Scientist: The surface this nanobody covers is a patch of helices and neighbouring loops on a bacterial methylated-DNA--[protein]-cysteine S-methyltransferase, a DNA repair protein.

The target sequence is: MQKPYSERPITSFQKRVAEAVKKIPRGETRTYQDVAEMIGQPFACRAVGNALNKNRNPNVPCHRVIRSDGSLGGYGMGGAEQKRRRLKEEGVDI

The starting binder is: EVQLVESGGGVVQPGGSLRLSCVASRISIRNLIMAWYRQTPGNQRDWLATISDTGEAGYADSVKGRFTVSRDNAKNTVYLQMNSLRPEDTALYYCRDLINNYWGQGTLVTVSS

Folding the sequences together gives this model.
Amino acid sequence: MQKPYSERPITSFQKRVAEAVKKIPRGETRTYQDVAEMIGQPFACRAVGNALNKNRNPNVPCHRVIRSDGSLGGYGMGGAEQKRRRLKEEGVDI
Amino acid sequence: EVQLVESGGGVVQPGGSLRLSCVASRISIRNLIMAWYRQTPGNQRDWLATISDTGEAGYADSVKGRFTVSRDNAKNTVYLQMNSLRPEDTALYYCRDLINNYWGQGTLVTVSS
Repeated sequence: MQKPYSERPITSFQKRVAEAVKKIPRGETRTYQDVAEMIGQPFACRAVGNALNKNRNPNVPCHRVIRSDGSLGGYGMGGAEQKRRRLKEEGVDI
Repeated sequence: EVQLVESGGGVVQPGGSLRLSCVASRISIRNLIMAWYRQTPGNQRDWLATISDTGEAGYADSVKGRFTVSRDNAKNTVYLQMNSLRPEDTALYYCRDLINNYWGQGTLVTVSS
């Protein structure tokens, strides 16, 4: 029998990405490649980006993950401008 | 000042084994995600293995089955056991704290007959 209660399945990949990103300290950034390496799947950099863009849990600090060239990349909770604002609030020089 | 110091590199024949150590000081590895990389001249550092704070490990295809990463939190040390070494494993080997983005200075492994 299926359990129709409030637990919503997310993929094991999405969960691993979220748990890794939660460990990034406030005021710091990591690249999508860094996160792929943190979860032990270095070829998954694009999939990491997709997982973070789908994230709507505010306790996962997706704004701290940027591209390797220093550009912001996407941000599923308000786009690049909101991402820049959150990083500036944390003292990141963008 | 936080330091990561790799050791255990050296010269070994093909098919041989080495164990690398990465000792952390002024930071506990207990809650860190740690990784090993290697670098040949003129190339970027290549990821080899990650070990999570709970001891779960992932490996690059080029080393899977031959290399094993482990941690000993009481000794504040991460290890890389390297078996069945090949000449293409010759490189400078680094450990990295992926949480705080600290790197060691590297230890050289040379595999040659």

Colleague: Numbering runs sequentially along each chain, not by an antibody scheme. All structures and binding outcomes here are computed, not measured. Each trial mutates the template, meaning the best design so far.

Scientist: What happens with D53E, in the binder's CDR2?

Colleague: Predicted binding is reduced. D53 forms a salt bridge with the target's K23, whereas the mutant has no reliable docked position. Glutamate keeps the charge but is one carbon longer, so reach may matter as well as charge. D53 stays.

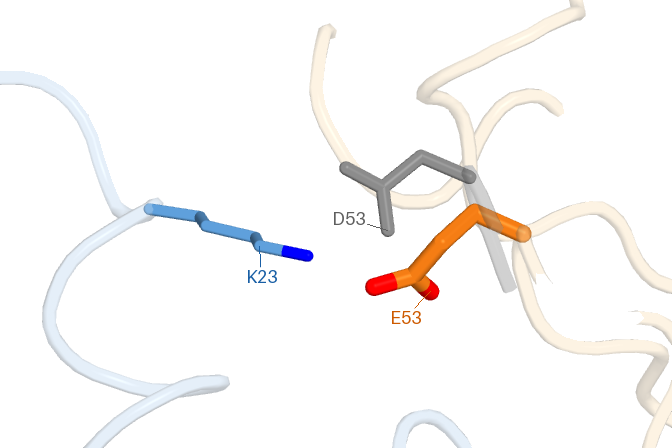
D53E beside the target's K23, with the old side chain gray, the new one orange and target residues blue. Throughout, dashed lines are the polar contacts of just the one model drawn; the description keeps to bonds found in a majority of the models.

Scientist: And I99T, in CDR3?

Colleague: Predicted binding is improved, and this becomes the template. Like isoleucine, threonine rests against the target's K23 and hydrogen-bonds through its backbone to R30. Elsewhere, binder N31 gains a backbone hydrogen bond to K23, and binder I33 meets the target's A20. The smaller, more polar residue may let CDR1 settle closer.

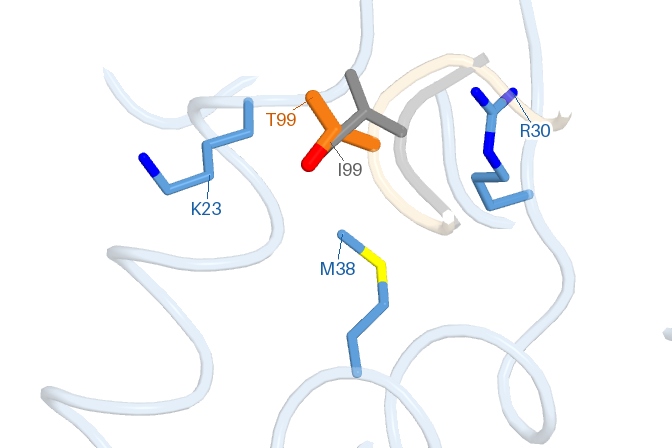
I99T with the target's K23, R30 and M38.

Scientist: What does T50I do in CDR2?

Colleague: The model makes it far less likely to bind. T50 lies against the target's M38 and hydrogen-bonds to the backbone of E37. Isoleucine lacks the hydroxyl for such a bond, which may be costly in this template, and no dependable complex emerges. T50 is kept.

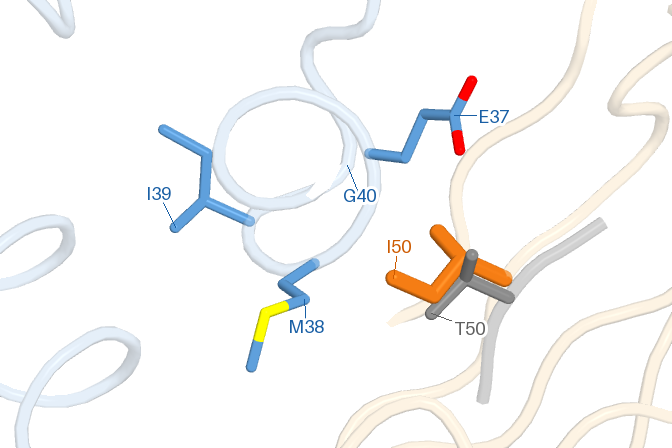
T50I with the target's E37, M38, I39 and G40.

Scientist: How does R96N fare, in CDR3?

Colleague: Predicted binding is greatly reduced. R96 forms salt bridges with the target's D34 and E37, and the asparagine mutant cannot be placed with confidence. A short, neutral side chain presumably cannot serve that acidic pair, so the template stands.

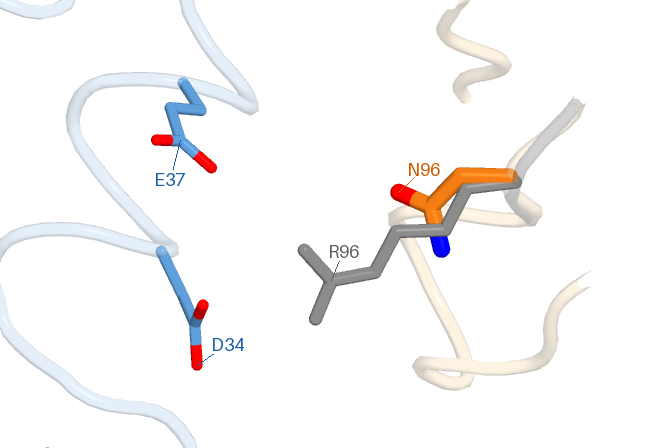
R96N, overlaid on the template's pose, with the target's D34 and E37.

Scientist: What about D53T together with R96S?

Colleague: That pair is much less likely to bind, by the model, and is dropped. Small hydroxyl side chains replace the charged partners of the target's K23, D34 and E37, and the docking becomes uncertain. The trial cannot divide the loss between the mutations.

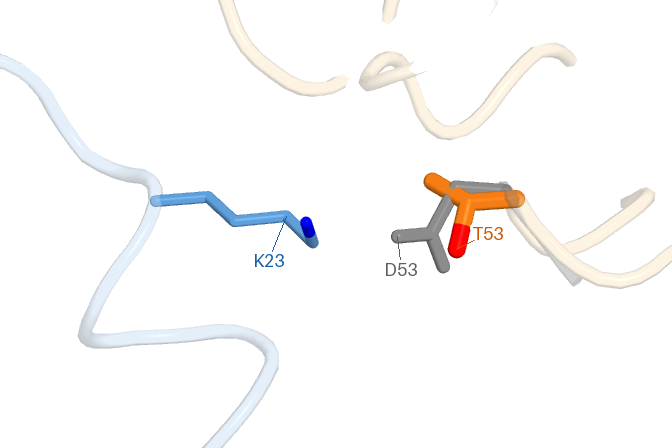
D53T, overlaid on the template's pose, with the target's K23.

Scientist: Suppose we combine D53Y, R96Q and, in CDR3, N101R?

Colleague: Predicted binding is reduced, with no trustworthy pose, so none is kept. Tyrosine and glutamine cannot form the salt bridges of D53 and R96. Binder N101 only grazes the target's R30, and arginine there would bring like charges together. Any of these could contribute.

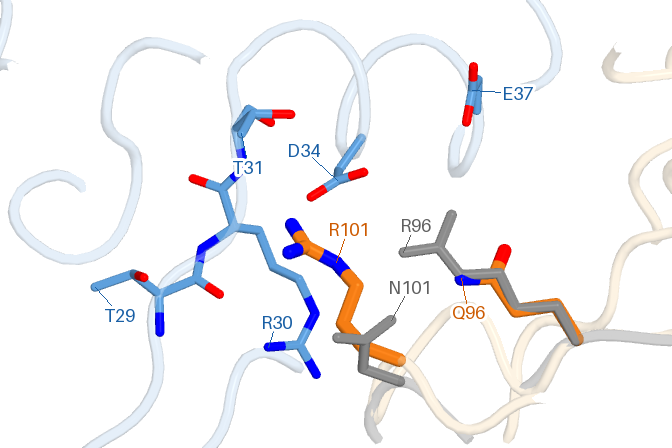
N101R and R96Q, overlaid on the template's pose, with the target's T29, R30, T31, D34 and E37.

Scientist: What comes of T99D, N100T and N101D, all in CDR3?

Colleague: The model finds binding far less likely, and the template is unchanged. T99 contacts the target's K23 and R30, N100 skims P25, E28 and R30, and N101 brushes R30. Added acids might seem to suit lysine and arginine, yet the mutant has no convincing placement. The old contacts don't reveal why.

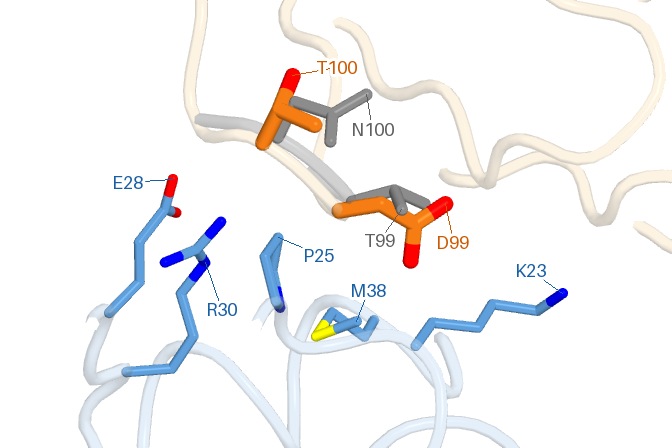
T99D and N100T, overlaid on the template's pose, with the target's K23, P25, E28, R30 and M38.

Scientist: And D53S by itself?

Colleague: Predicted binding is sharply reduced. Serine is compact and polar but cannot make aspartate's salt bridge to the target's K23, and the pose is unresolved. Taken with D53E, this suggests the position needs both a negative charge and a short reach. Aspartate remains.

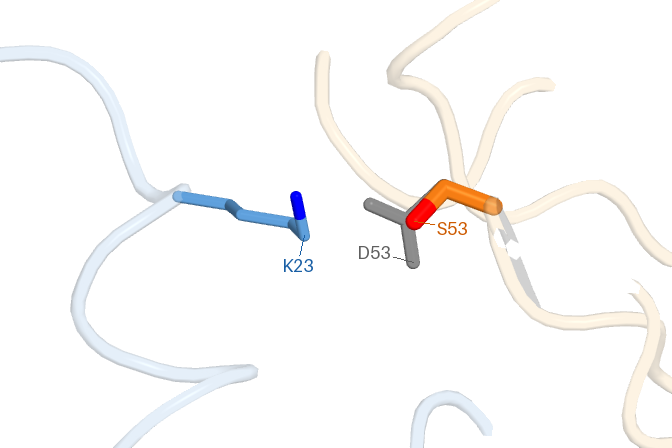
D53S, overlaid on the template's pose, with the target's K23.

Scientist: What is the effect of R96G?

Colleague: It is much less likely to bind, by the model, and is set aside. Glycine removes the side chain that pairs with the target's D34 and E37, and may also loosen CDR3. No well-defined complex is predicted.

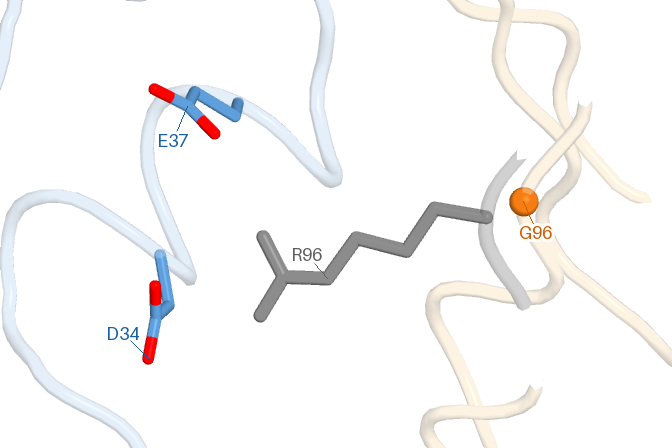
R96G with the target's D34 and E37.

Scientist: And R96V?

Colleague: Here too, predicted binding is greatly reduced and the docking is unreliable. Valine offers the target's D34 and E37 only a short hydrocarbon. Asparagine, glycine and valine differ widely, but all lack arginine's length and positive charge, the likely common cause. R96 stays.

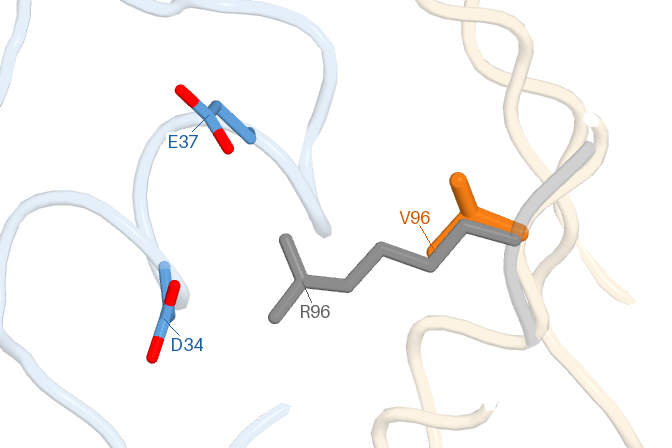
R96V, overlaid on the template's pose, with the target's D34 and E37.

Scientist: In CDR1, what does I33Y do?

Colleague: It is more likely to bind, by the model, and becomes the template. Tyrosine touches the same target residues as isoleucine: A20, K23 and M38. Its broad ring may cover the methionine and the lysine's hydrocarbon stem more fully, though the contacts alone don't explain the gain.

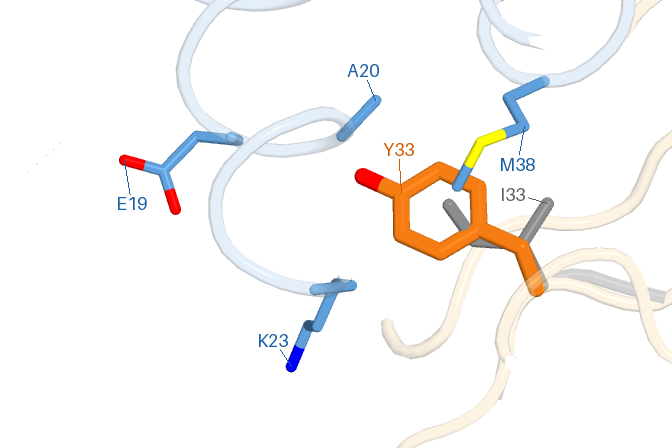
I33Y with the target's E19, A20, K23 and M38.

Scientist: How about D53N with N101V?

Colleague: Predicted binding is heavily reduced, and neither is retained. Asparagine has aspartate's shape without the charge that pairs with the target's K23, while valine replaces a residue at the fringe of R30. The mutant has no settled pose. The lost salt bridge is the likelier cause, but this trial doesn't isolate it.

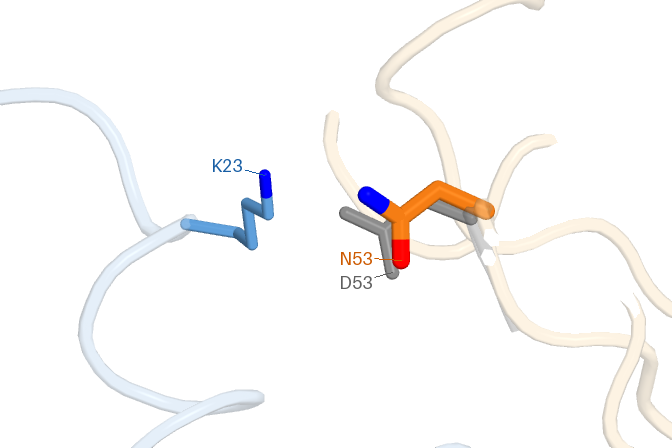
D53N, overlaid on the template's pose, with the target's K23.

Scientist: What happens with L98D, in CDR3?

Colleague: Binding becomes far less likely in the model. L98 sits against the target's M38 and hydrogen-bonds through its backbone to R30; the mutant cannot be docked reliably. Aspartate probably spoils a hydrophobic contact while bringing negative charge near the target's D34 and E37. Leucine is kept.

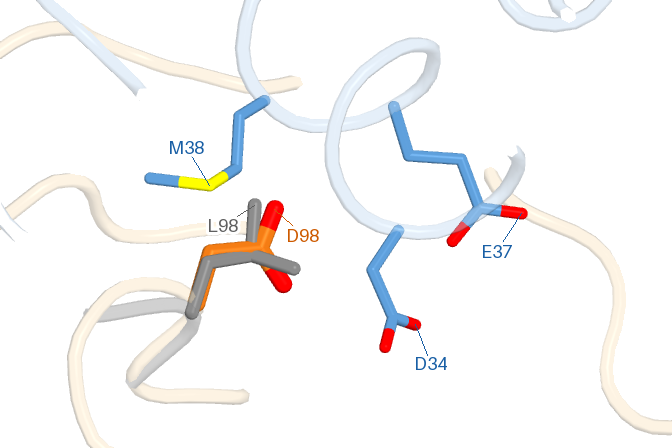
L98D, overlaid on the template's pose, with the target's D34, E37 and M38.

Scientist: And T50I together with S52W, both in CDR2?

Colleague: Predicted binding is greatly improved, giving a new template. S52 has no consistent contact, but W52 lies over the target's I39 and G40 and hydrogen-bonds to the backbone of M38. I50 still touches M38 but loses threonine's bond to the E37 backbone, which binder W47 now hydrogen-bonds instead. Binder L98 gains contact with E37 and loses its bond to R30. Since T50I alone fares badly on an earlier template, its effect seems to depend on its surroundings, plausibly the new tryptophan.

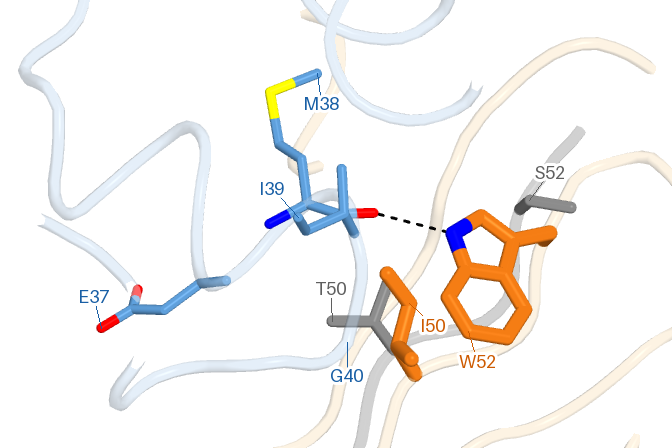
T50I and S52W with the target's E37, M38, I39 and G40.

Scientist: What about Y33I, I50T and L98I at once?

Colleague: That combination is far less likely to bind, by the model, and is discarded. All three template residues touch the target's M38, with Y33 also meeting A20 and K23, and L98 meeting E37. The mutant's placement is uncertain. Reshaping so much around the methionine may undo the fit, but no single mutation can be blamed.

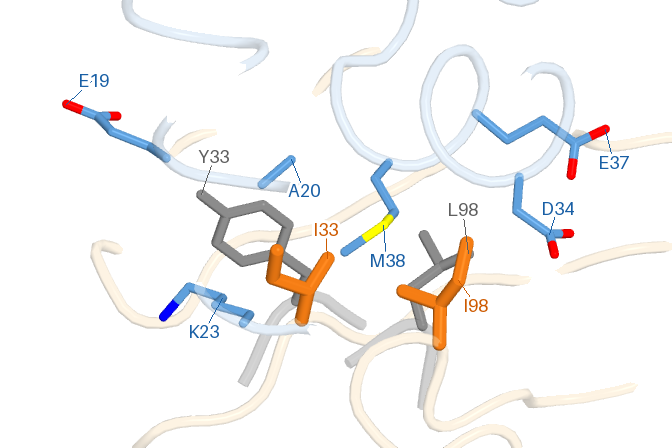
L98I and Y33I with the target's E19, A20, K23, D34, E37 and M38.

Scientist: How does I50F turn out?

Colleague: Predicted binding is sharply reduced, so I50 stays. Isoleucine nestles against the target's M38, whereas the phenylalanine mutant yields no credible pose. Both are hydrophobic, so the rigid ring may simply be too large for the space.

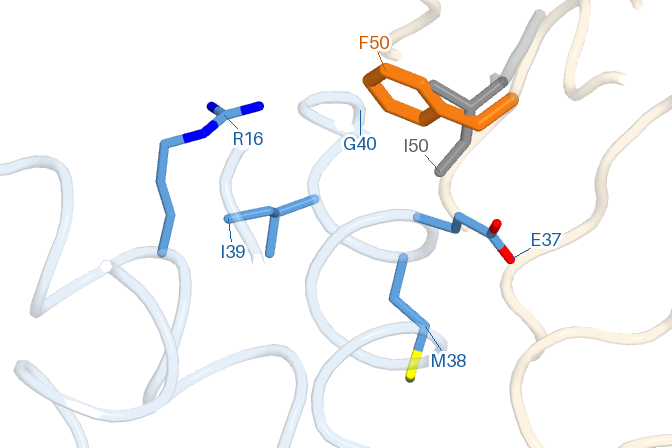
I50F with the target's R16, E37, M38, I39 and G40.

Scientist: And W52T?

Colleague: It is less likely to bind, by the model. Threonine only brushes the target's M38, giving up tryptophan's backbone bond there and its coverage of I39 and G40. Binder L98 and N100 gain backbone bonds to the target's R30, and L98 reaches D34, but these apparently don't compensate. This supports a contribution from W52 itself, and it is retained.

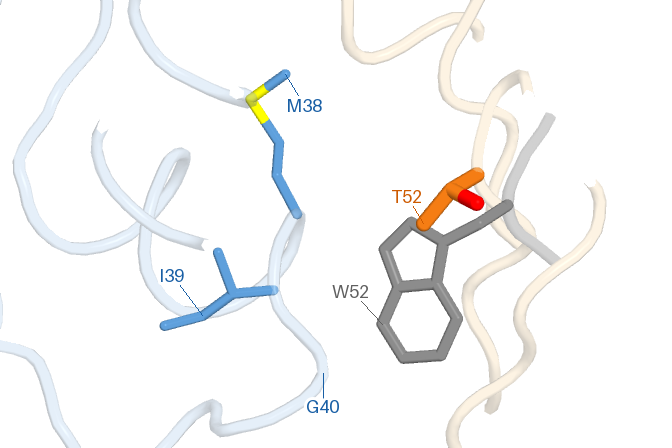
W52T with the target's M38, I39 and G40.

Scientist: What do Y33F and N100Y do together?

Colleague: Predicted binding is reduced, and the template holds. F33 keeps tyrosine's contacts with the target's A20, K23 and M38. Y100 leans on the target's P25, where asparagine only skims P25, E28 and R30, and binder L98 loses touch with E37. Either the missing hydroxyl or the added bulk could be responsible.

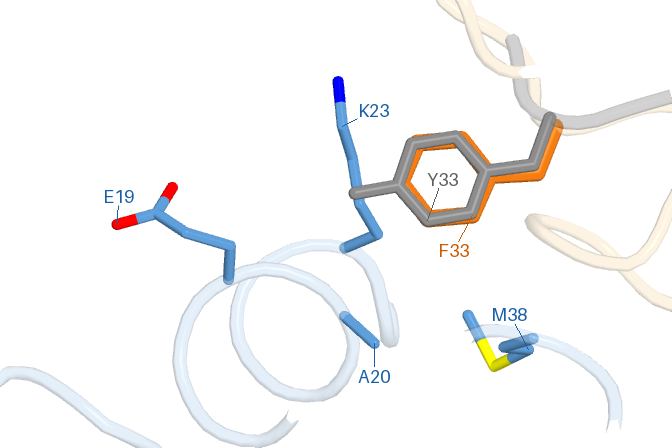
Y33F with the target's E19, A20, K23 and M38.

Scientist: What about L32S and A35V in CDR1, with L98I?

Colleague: Predicted binding is improved, and all three are carried forward. Binder positions 32 and 35 have no persistent target contact before or after, so any effect is probably indirect. I98 keeps the target's M38, trades E37 for D34 and restores the backbone bond to R30. Binder N101 now rests on R30, although binder R96 also comes close to that like charge. L98I appears in both a losing and a winning combination, so it cannot take the credit alone.

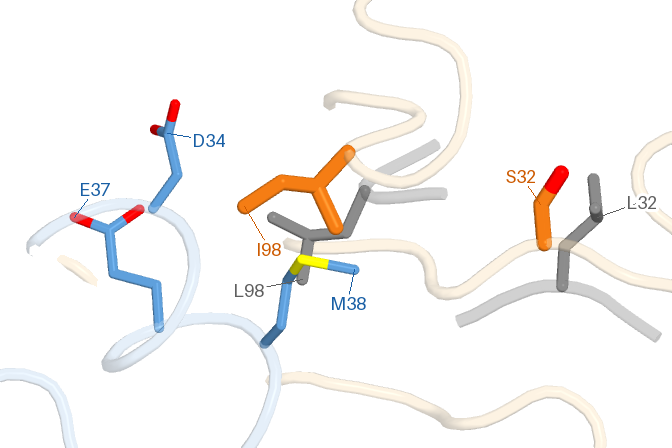
L98I and L32S with the target's D34, E37 and M38.

Scientist: Which design is best overall?

Colleague: That last one, carrying L32S, I33Y, A35V, T50I, S52W, L98I and I99T. Its predicted binding is greatly improved over the start, and its modelled interface is confident.

Its sequence is: EVQLVESGGGVVQPGGSLRLSCVASRISIRNSYMVWYRQTPGNQRDWLAIIWDTGEAGYADSVKGRFTVSRDNAKNTVYLQMNSLRPEDTALYYCRDITNNYWGQGTLVTVSS

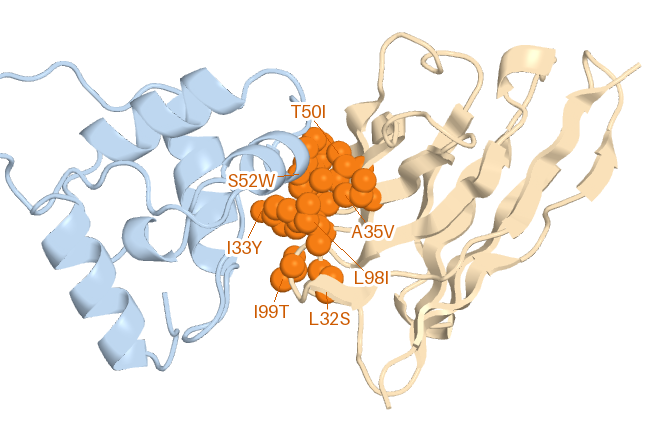
The whole final complex, with the target pale blue, the binder pale orange and side chains that differ from the start as orange spheres.

Scientist: So what does this target want from a binder?

Colleague: The predictions favor charged anchors around a snug hydrophobic centre. The binder's short, acidic D53 pairs with the target's K23, and its long, basic R96 pairs with D34 and E37. Between them, the target's M38 is surrounded by aromatic Y33 and aliphatic I50 and I98. Binder W52 extends the coverage to I39 and G40 while hydrogen-bonding to the target backbone, and I50 is favored only in designs that have it.

Small, polar T99 suits the spot beside the target's K23, and the CDR3 backbone engages R30. The framework's Y37 and W47 contact the target's E37, though no trial varies them.

The predictions argue against neutralizing either anchor, lengthening the acid at binder position 53, putting an acid at 98, crowding 50 with a ring or shrinking 52. They also show that a mutation unfavorable alone can belong to a better design when its neighbours change.